# An antibody against a Campylobacter colicin immunity domain

The surface this antibody Fv covers is largely helical, with aromatic and aliphatic side chains beside a run of glutamates and an adjoining loop. It belongs to a colicin immunity domain-containing protein from Campylobacter. All structures and binding effects here are computed rather than measured, and may be mistaken.

Target: MMILLNTINGSSFVIYNNFLTLMKDFANDKIDASTYQTQFFKLLHKNDGFFNNYYDVMQSLFYDVEEYCPIKELRNAGEIDEIALKNSTINTLNQIKP

Starting design: VH: EVQLQQSGAELVKPGASVKLSCKASGYTSTFYLMHWVKQRPGRGLEWIGRIDTFFVRAKYNLKFKSKATLTVDKPSSTAYMQLSSLTSEDSAVYYCARSDGDDSGALEYWGQGTTLTVSS VL: QAVVTQESALTTSPGETVTLTCRSSTGAVSTSFYFNWVQEKPRHLFTGLIGGNTNRFPGVPARFSGSLIGNKAALTITGAQTEDEAIYFCALHISQRTVFGGGTKLTVL

This is the structural model for those sequences.
């Protein structure tokens, strides 16, 4: 695991190199859901072969990452809060065996 | 250099459907987001929705959910928007815009626009 | 539904610093909100300027900068030029949805 943490004004300066580390850190409350969502998309864009190895499970997780809405008053039907996203992430980790 | 080339102007009848296209060229990633935007004179910009190019999953502005359908053809790097049950309210210029990198909703690259005229 | 508000028009002069603002009805900005800035020039020429609140895209002149000031997003043009006369849209991105502001017409005299 390699995490380079650069913090200014609350931007997404946490850098992740693999999905497993990102998921574990979110599940363990080391990062918030907004950071998790942003970094999830960054890993997808960087072309991570991990995603291809666990395609169906990671696709289902991606849908939940997409549906995260941090503000209750803006949440449409089907959108989820941080608790639901974390539960989805933990369930995905349980399906991915070391 | 990413470029987005949109299909040509369309003149269609009320009640018909139309399918607009947006072809990406230049640097290509397996995952990026294509957004669709509506512009009518004096009415600013309206976000219609966006679709990712990897899972081909769309998310829509609720206003457009029954009007627009977004798809992607991965081999040709072409995104599509179908507009159904056309009315004069659908007459507008439609843009595609592409987001790369993290999903901050960045609208870095824009197509040239497609003019749709719905006329009886 | 969030509402994004911009000044309808601003006037500046070549060489001056001008700041355009963008406010969301949802209140203070944070890591949960991403403001983006787009320039529209005549004949529907749209160009992305700023993404993720502060990130200037490659090829965008260094005089353009994005920031968060209090409860607003801001686009600052330091040393405005006559070619900067355009309409500037702010776009709020949250939960994979985007809401545009009404646009600011910048006149450079």
């Amino acid at each position: 695991m390699m995490i380079l943490l650069n913090t200014i004004n609350g931007s997404s300066f946490v850098i992740y190199n693999n999905f497993l580390t990102l998921m574990k850190d979110f599940a363990n409350d080391k990062i918030d859901a907004s950071t998790y969502q942003t970094q999830f998309f960054k890993l997808l864009h960087k072309n991570d072969g991990f995603f291809n190895n666990y395609y169906d499970v990671m696709q289902s997780l991606f849908y939940d990452v997409e549906e995260y809405c941090p503000i209750k008053e803006l949440r449409n039907a089907g959108e989820i809060d941080e608790i639901a996203l974390k539960n989805s992430t933990i369930n995905t980790l349980n399906q991915i065996k070391p | 250099e990413v470029q987005l080339q949109q299909s040509g102007a369309e003149l269609v009848k009320p009640g018909a459907s139309v399918k607009l296209s947006c072809k990406a060229s230049g640097y290509t990633s397996t995952f990026y987001l294509m957004h669709w935007v509506k512009q009518r004179p004096g009415r600013g910009l309206e976000w219609i929705g966006r679709i990712d190019t990897f899972f081909v999953r769309a998310k829509y502005n609720l206003k457009f959910k029954s009007k627009a359908t977004l798809t992607v053809d991965k081999p040709s790097s072409t995104a599509y928007m179908q507009l159904s049950s056309l009315t004069s309210e659908d007459s507008a210029v439609y843009y595609c815009a592409r987001s790369d990198g993290d999903d901050s909703g960045a609208l870095e690259y824009w197509g040239q626009g497609t003019t749709l005229t719905v006329s009886s | 539904q969030a509402v994004v508000t911009q000044e309808s028009a601003l006037t500046t002069s070549p060489g001056e610093t001008v700041t355009l603002t963008c406010r969301s009805s949802t209140g203070a900005v944070s890591t949960s909100f991403y403001f983006n800035w787009v320039q529209e020039k005549p004949r529907h020429l749209f160009t992305g300027l700023i993404g993720g609140n502060t990130n200037r895209f490659p090829g965008v002149p260094a005089r353009f900068s994005g920031s968060l000031i209090g409860n607003k997003a801001a686009l600052t043009i330091t040393g405005a030029q006559t070619e900067d006369e355009a309409i500037y849209f702010c776009a709020l991105h949250i939960s994979q949805r985007t809401v545009f502001g009404g646009g600011t017409k910048l006149t450079v005299l």

Numbering runs sequentially along each chain, and antibody residues are marked heavy or light. Each candidate is made from, and compared with, the best design so far: the incumbent.

## The acidic patch and the aromatic face

What happens with heavy K59M and light S95T together?

Prediction: The pair is predicted to be neutral and is not kept. Methionine rests against target E66, giving up lysine's backbone hydrogen bond there and its salt bridges to E67 and E79. Threonine still touches target C69 but loses serine's bonds to Y68 and E79. These polar links may contribute little overall, perhaps because water competes for them.

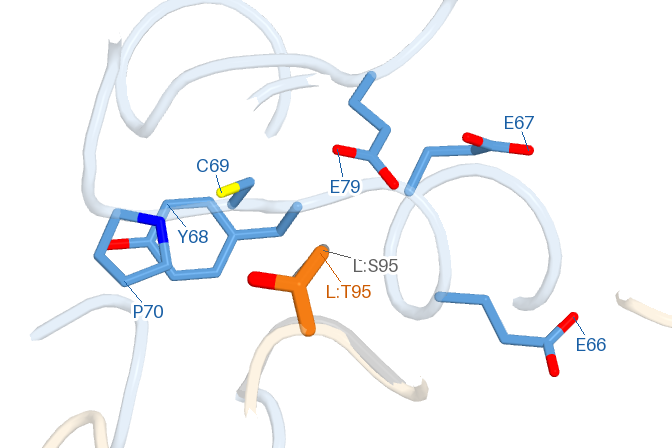
Light S95T near target Y68, C69 and E79, with the old side chain gray, the new one orange and target residues blue. Dashes in these pictures mark polar contacts in a single prediction; only those that persist from model to model count as bonds in the text.

How does heavy F31Y fare in CDR-H1?

Prediction: It comes out behind in the prediction. Phenylalanine lies against target F41, L44, H45 and F62, and tyrosine keeps all of these but F41. The added hydroxyl may sit poorly in this largely nonpolar patch.

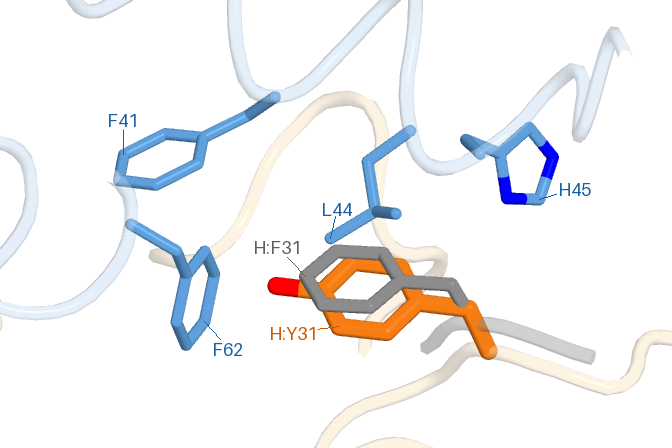
Heavy F31Y with target F41, L44, H45 and F62.

What about light Q96S, in CDR-L3?

Prediction: The predicted effect is positive, and this candidate becomes the incumbent. Glutamine leans on target F41 and E66. Serine leaves F41, stays against E66 and hydrogen-bonds to its backbone, suggesting that a short polar side chain fits better here.

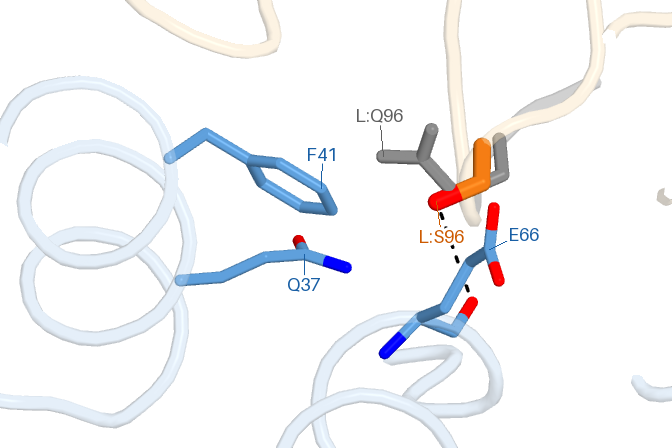
Light Q96S with target Q37, F41 and E66.

What follows from heavy F31L with heavy G101D?

Prediction: The combination is computed to be unfavorable. Leucine touches target H45 and N47 but loses the ring's contacts with F41, L44 and F62. Aspartate, in CDR-H3, only grazes target H45, and heavy F54 moves off target F51 and Y55. Lost aromatic packing is a plausible cause, though neither mutation is isolated.

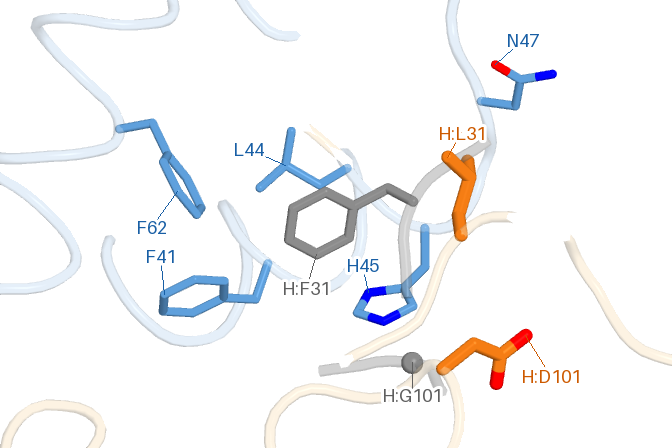
Heavy F31L and G101D with target F41, L44, H45, N47 and F62.

## The rim and center of the site

Where do heavy S29P and light R97Y leave the design?

Prediction: The candidate is far inferior by the score. Proline touches target H45 but makes none of serine's hydrogen bonds to it. Tyrosine trades arginine's salt bridge to target E79 and bond to the L74 backbone for hydrogen bonds to N76 and E79. This candidate alone cannot tell us which change matters.

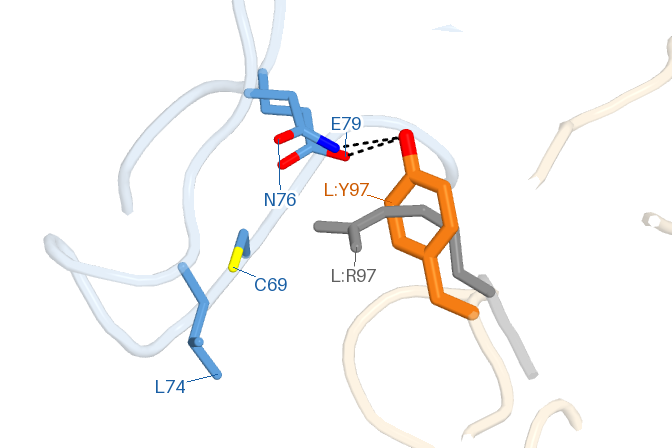
Light R97Y with target L74, N76 and E79.

What do heavy R57Y, light S30G and light S95G do together?

Prediction: They come out ahead in the prediction and all join the incumbent. In CDR-H2, tyrosine gives up arginine's salt bridges to target E66 and E67, but lies across F62, Y63, E66 and E67 and hydrogen-bonds to E67. A ring with a polar tip plausibly suits this boundary between aromatic and acidic surface. Light position 30 has no lasting contact either way, while light G95 sheds serine's hydrogen bonds. The credit belongs to the set.

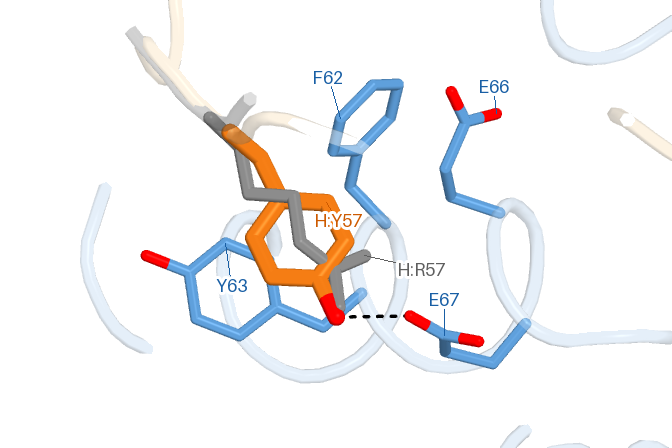
Heavy R57Y with target F62, Y63, E66 and E67.

And heavy L33F with heavy D100I?

Prediction: This pair is predicted to be beneficial and is carried forward. Leucine only brushes target E66 in the incumbent, whereas phenylalanine reaches F41, F62 and E66. Isoleucine stays against target H45, without the backbone hydrogen bond present with aspartate. Fuller nonpolar packing may explain the gain, though the individual shares are unknown.

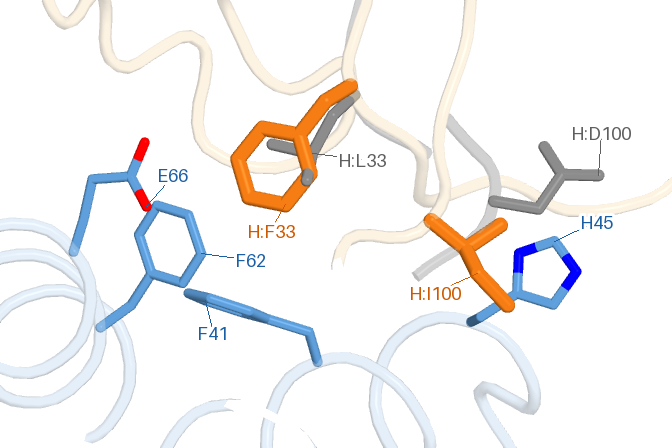
Heavy L33F and D100I with target F41, H45, F62 and E66.

How does the interface respond to heavy S29H, heavy Y57P and light F33Y?

Prediction: The predicted effect is strongly negative. Histidine loses serine's hold on target H45. Proline keeps target F62 and Y63 but misses E66 and E67, while light Y33 touches target I71 just as phenylalanine does. Heavy F31 also slips off target F41 and F62, so the disturbance seems to spread beyond the mutated positions.

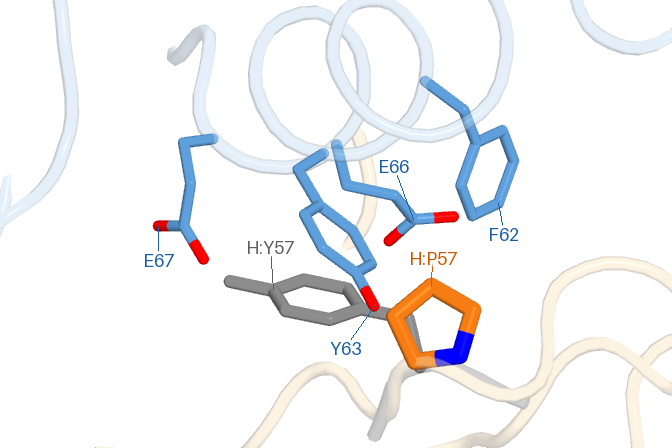
Heavy Y57P with target F62, Y63, E66 and E67.

## The light-chain loops

What comes of light S32N, S96R and R97H?

Prediction: The trio is computed to be highly unfavorable. Asparagine keeps target P70 and adds a hydrogen bond to S34. Arginine at 96 presses against target Q37, F41 and E66, losing the bonds serine now makes to Q37 and E66. Histidine hydrogen-bonds to target E79 in place of the salt bridge and releases L74. Crowding at 96 is one possible cause.

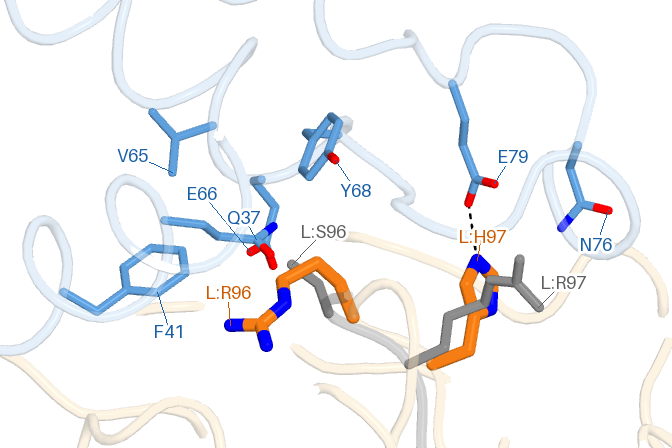
Light S96R and R97H with target Q37, F41, E66 and E79.

What does light G95V do?

Prediction: Valine is inferior by the score. It settles against target Q37, Y68 and P70, which glycine barely reaches. However, light I94 leaves target P70, and light S96 loses hydrogen bonds to target Q37 and E66. The neighbors' losses apparently outweigh the new packing.

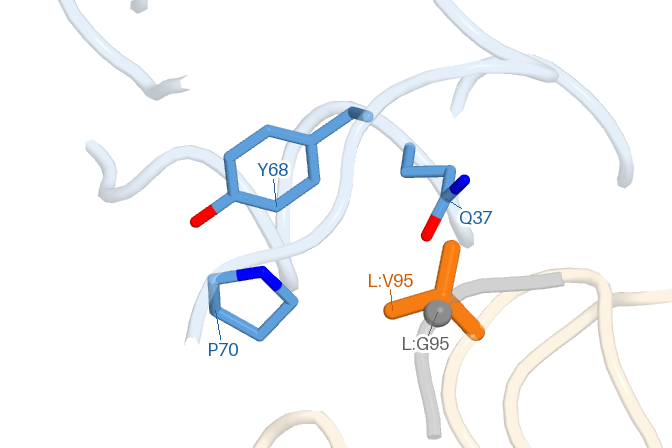
Light G95V with target Q37, Y68 and P70.

How does light R97Y behave on its own?

Prediction: It is predicted to be neutral, so arginine stays. Tyrosine again replaces the links to target L74 and E79 with hydrogen bonds to N76 and E79, so a salt bridge appears dispensable here. That casts suspicion on heavy S29P in the earlier pairing, although the incumbent has since changed.

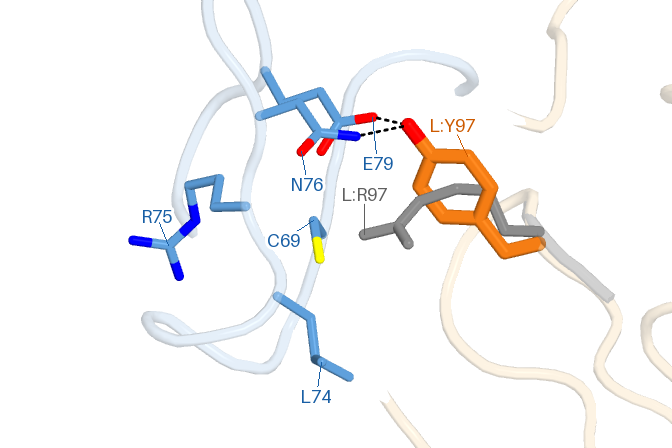
Light R97Y with target L74, N76 and E79.

## The heavy-chain loops

What is the effect of heavy Y32I?

Prediction: The candidate comes out about level in the prediction and is set aside. Tyrosine has no persistent target contact, and isoleucine only skims target H45. Despite sitting between heavy F31 and F33, this position seems to contribute little directly.

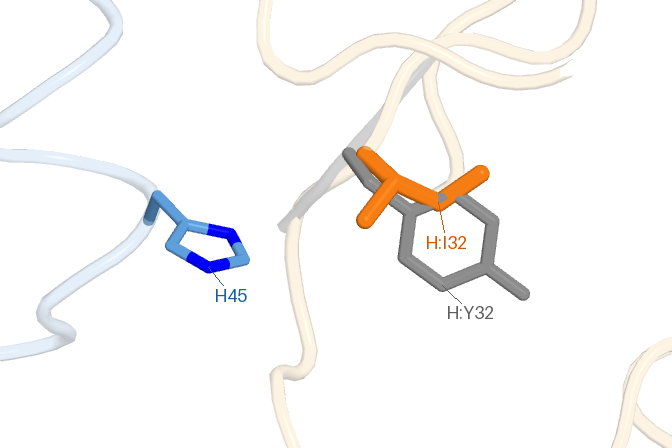
Heavy Y32I with target H45.

What happens with heavy F31R, F55S and G101F?

Prediction: The set is predicted to be severely deleterious, and the modelled pose shifts. Arginine retains only target L44. Serine abandons the patch that heavy F55 covers: target L44, F51, Y55, Q59 and F62. Heavy F101 takes up target F41, L44, H45 and F62, which glycine leaves largely untouched, but the new ring apparently cannot make up for those removed.

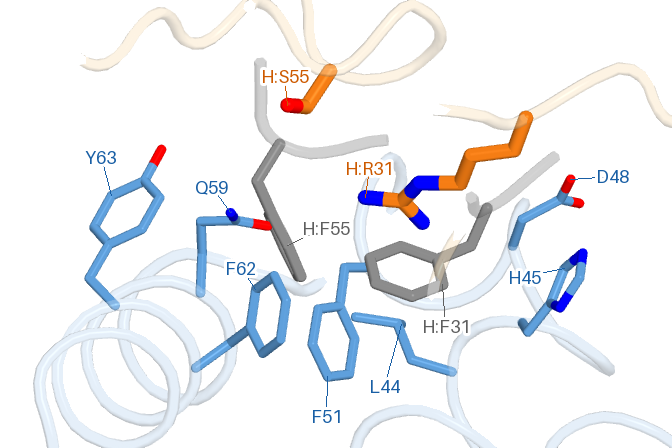
Heavy F55S and F31R with target L44, H45, F51, Q59 and F62.

How do heavy S29H, F55A and Y57R fare?

Prediction: They come out far behind in the prediction. This time histidine preserves serine's contacts with target H45. Alanine touches only target F62 and Y63, and arginine regains salt bridges to E66 and E67 while leaving F62. Reduced aromatic coverage is a likely explanation, though the mutations cannot be separated.

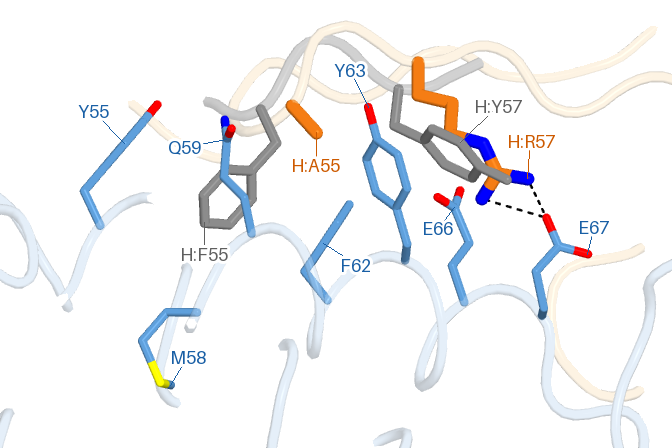
Heavy F55A and Y57R with target Y55, F62, Y63, E66 and E67.

What about heavy F31T, G101F and D103M?

Prediction: The predicted effect is negative. Threonine merely grazes target L44 and H45, while heavy F101 covers F41, L44 and H45. Methionine loses aspartate's faint contact with target T38 and Q39, and heavy S29 lets go of target H45. Again, a ring at 101 seems an inadequate substitute for one at 31.

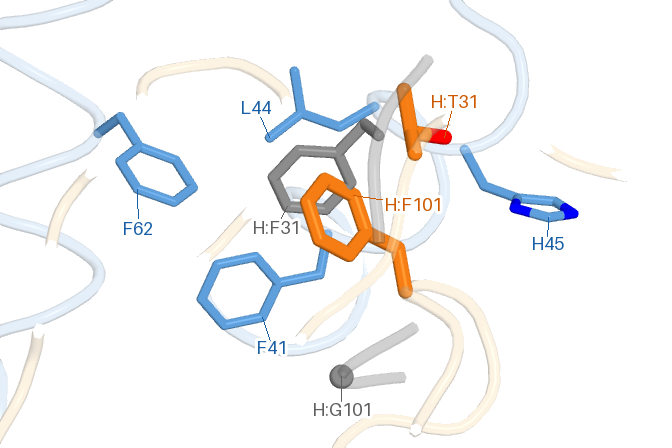
Heavy F31T and G101F with target F41, L44, H45 and F62.

## What this surface asks of a binder

The best design carries heavy L33F, R57Y and D100I with light S30G, S95G and Q96S. It is far superior to the start by the score, and its interface is predicted with confidence.

Its sequence: VH: EVQLQQSGAELVKPGASVKLSCKASGYTSTFYFMHWVKQRPGRGLEWIGRIDTFFVYAKYNLKFKSKATLTVDKPSSTAYMQLSSLTSEDSAVYYCARSIGDDSGALEYWGQGTTLTVSS VL: QAVVTQESALTTSPGETVTLTCRSSTGAVGTSFYFNWVQEKPRHLFTGLIGGNTNRFPGVPARFSGSLIGNKAALTITGAQTEDEAIYFCALHIGSRTVFGGGTKLTVL

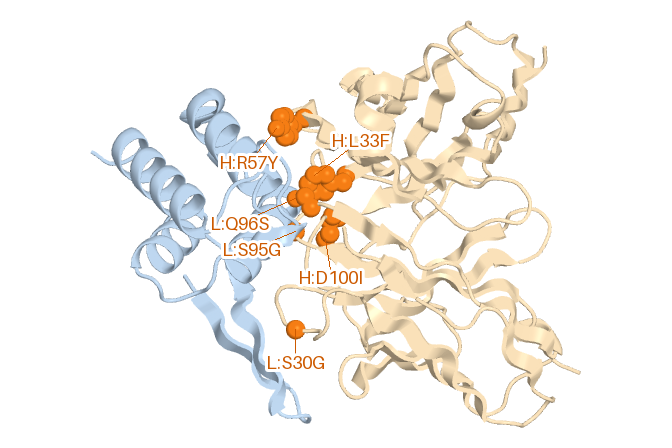
The whole final complex, with the target pale blue, the binder pale orange and side chains that differ from the start as orange spheres.

The predictions favor aromatic coverage of the target's nonpolar face: phenylalanines at heavy 31 and 33 against target F41 and F62, and at heavy 54 and 55 against target F51 and Y55. They favor tyrosine at heavy 57, reaching from that face to target E66 and E67, with heavy S29 and I100 against target H45. Several of these preferences rest on combined mutations, and heavy 54 is never varied.

On the light chain, the predictions favor glycine over valine at 95 and a small hydrogen-bonding serine at 96. Light 97 accepts arginine or tyrosine beside target E79, where positive charge appears optional.

By these predictions, avoid replacing heavy F31, even with tyrosine, or shrinking heavy F55. Be wary of proline at heavy 29 or 57, long side chains at light 96, and added packing that costs neighboring residues their contacts.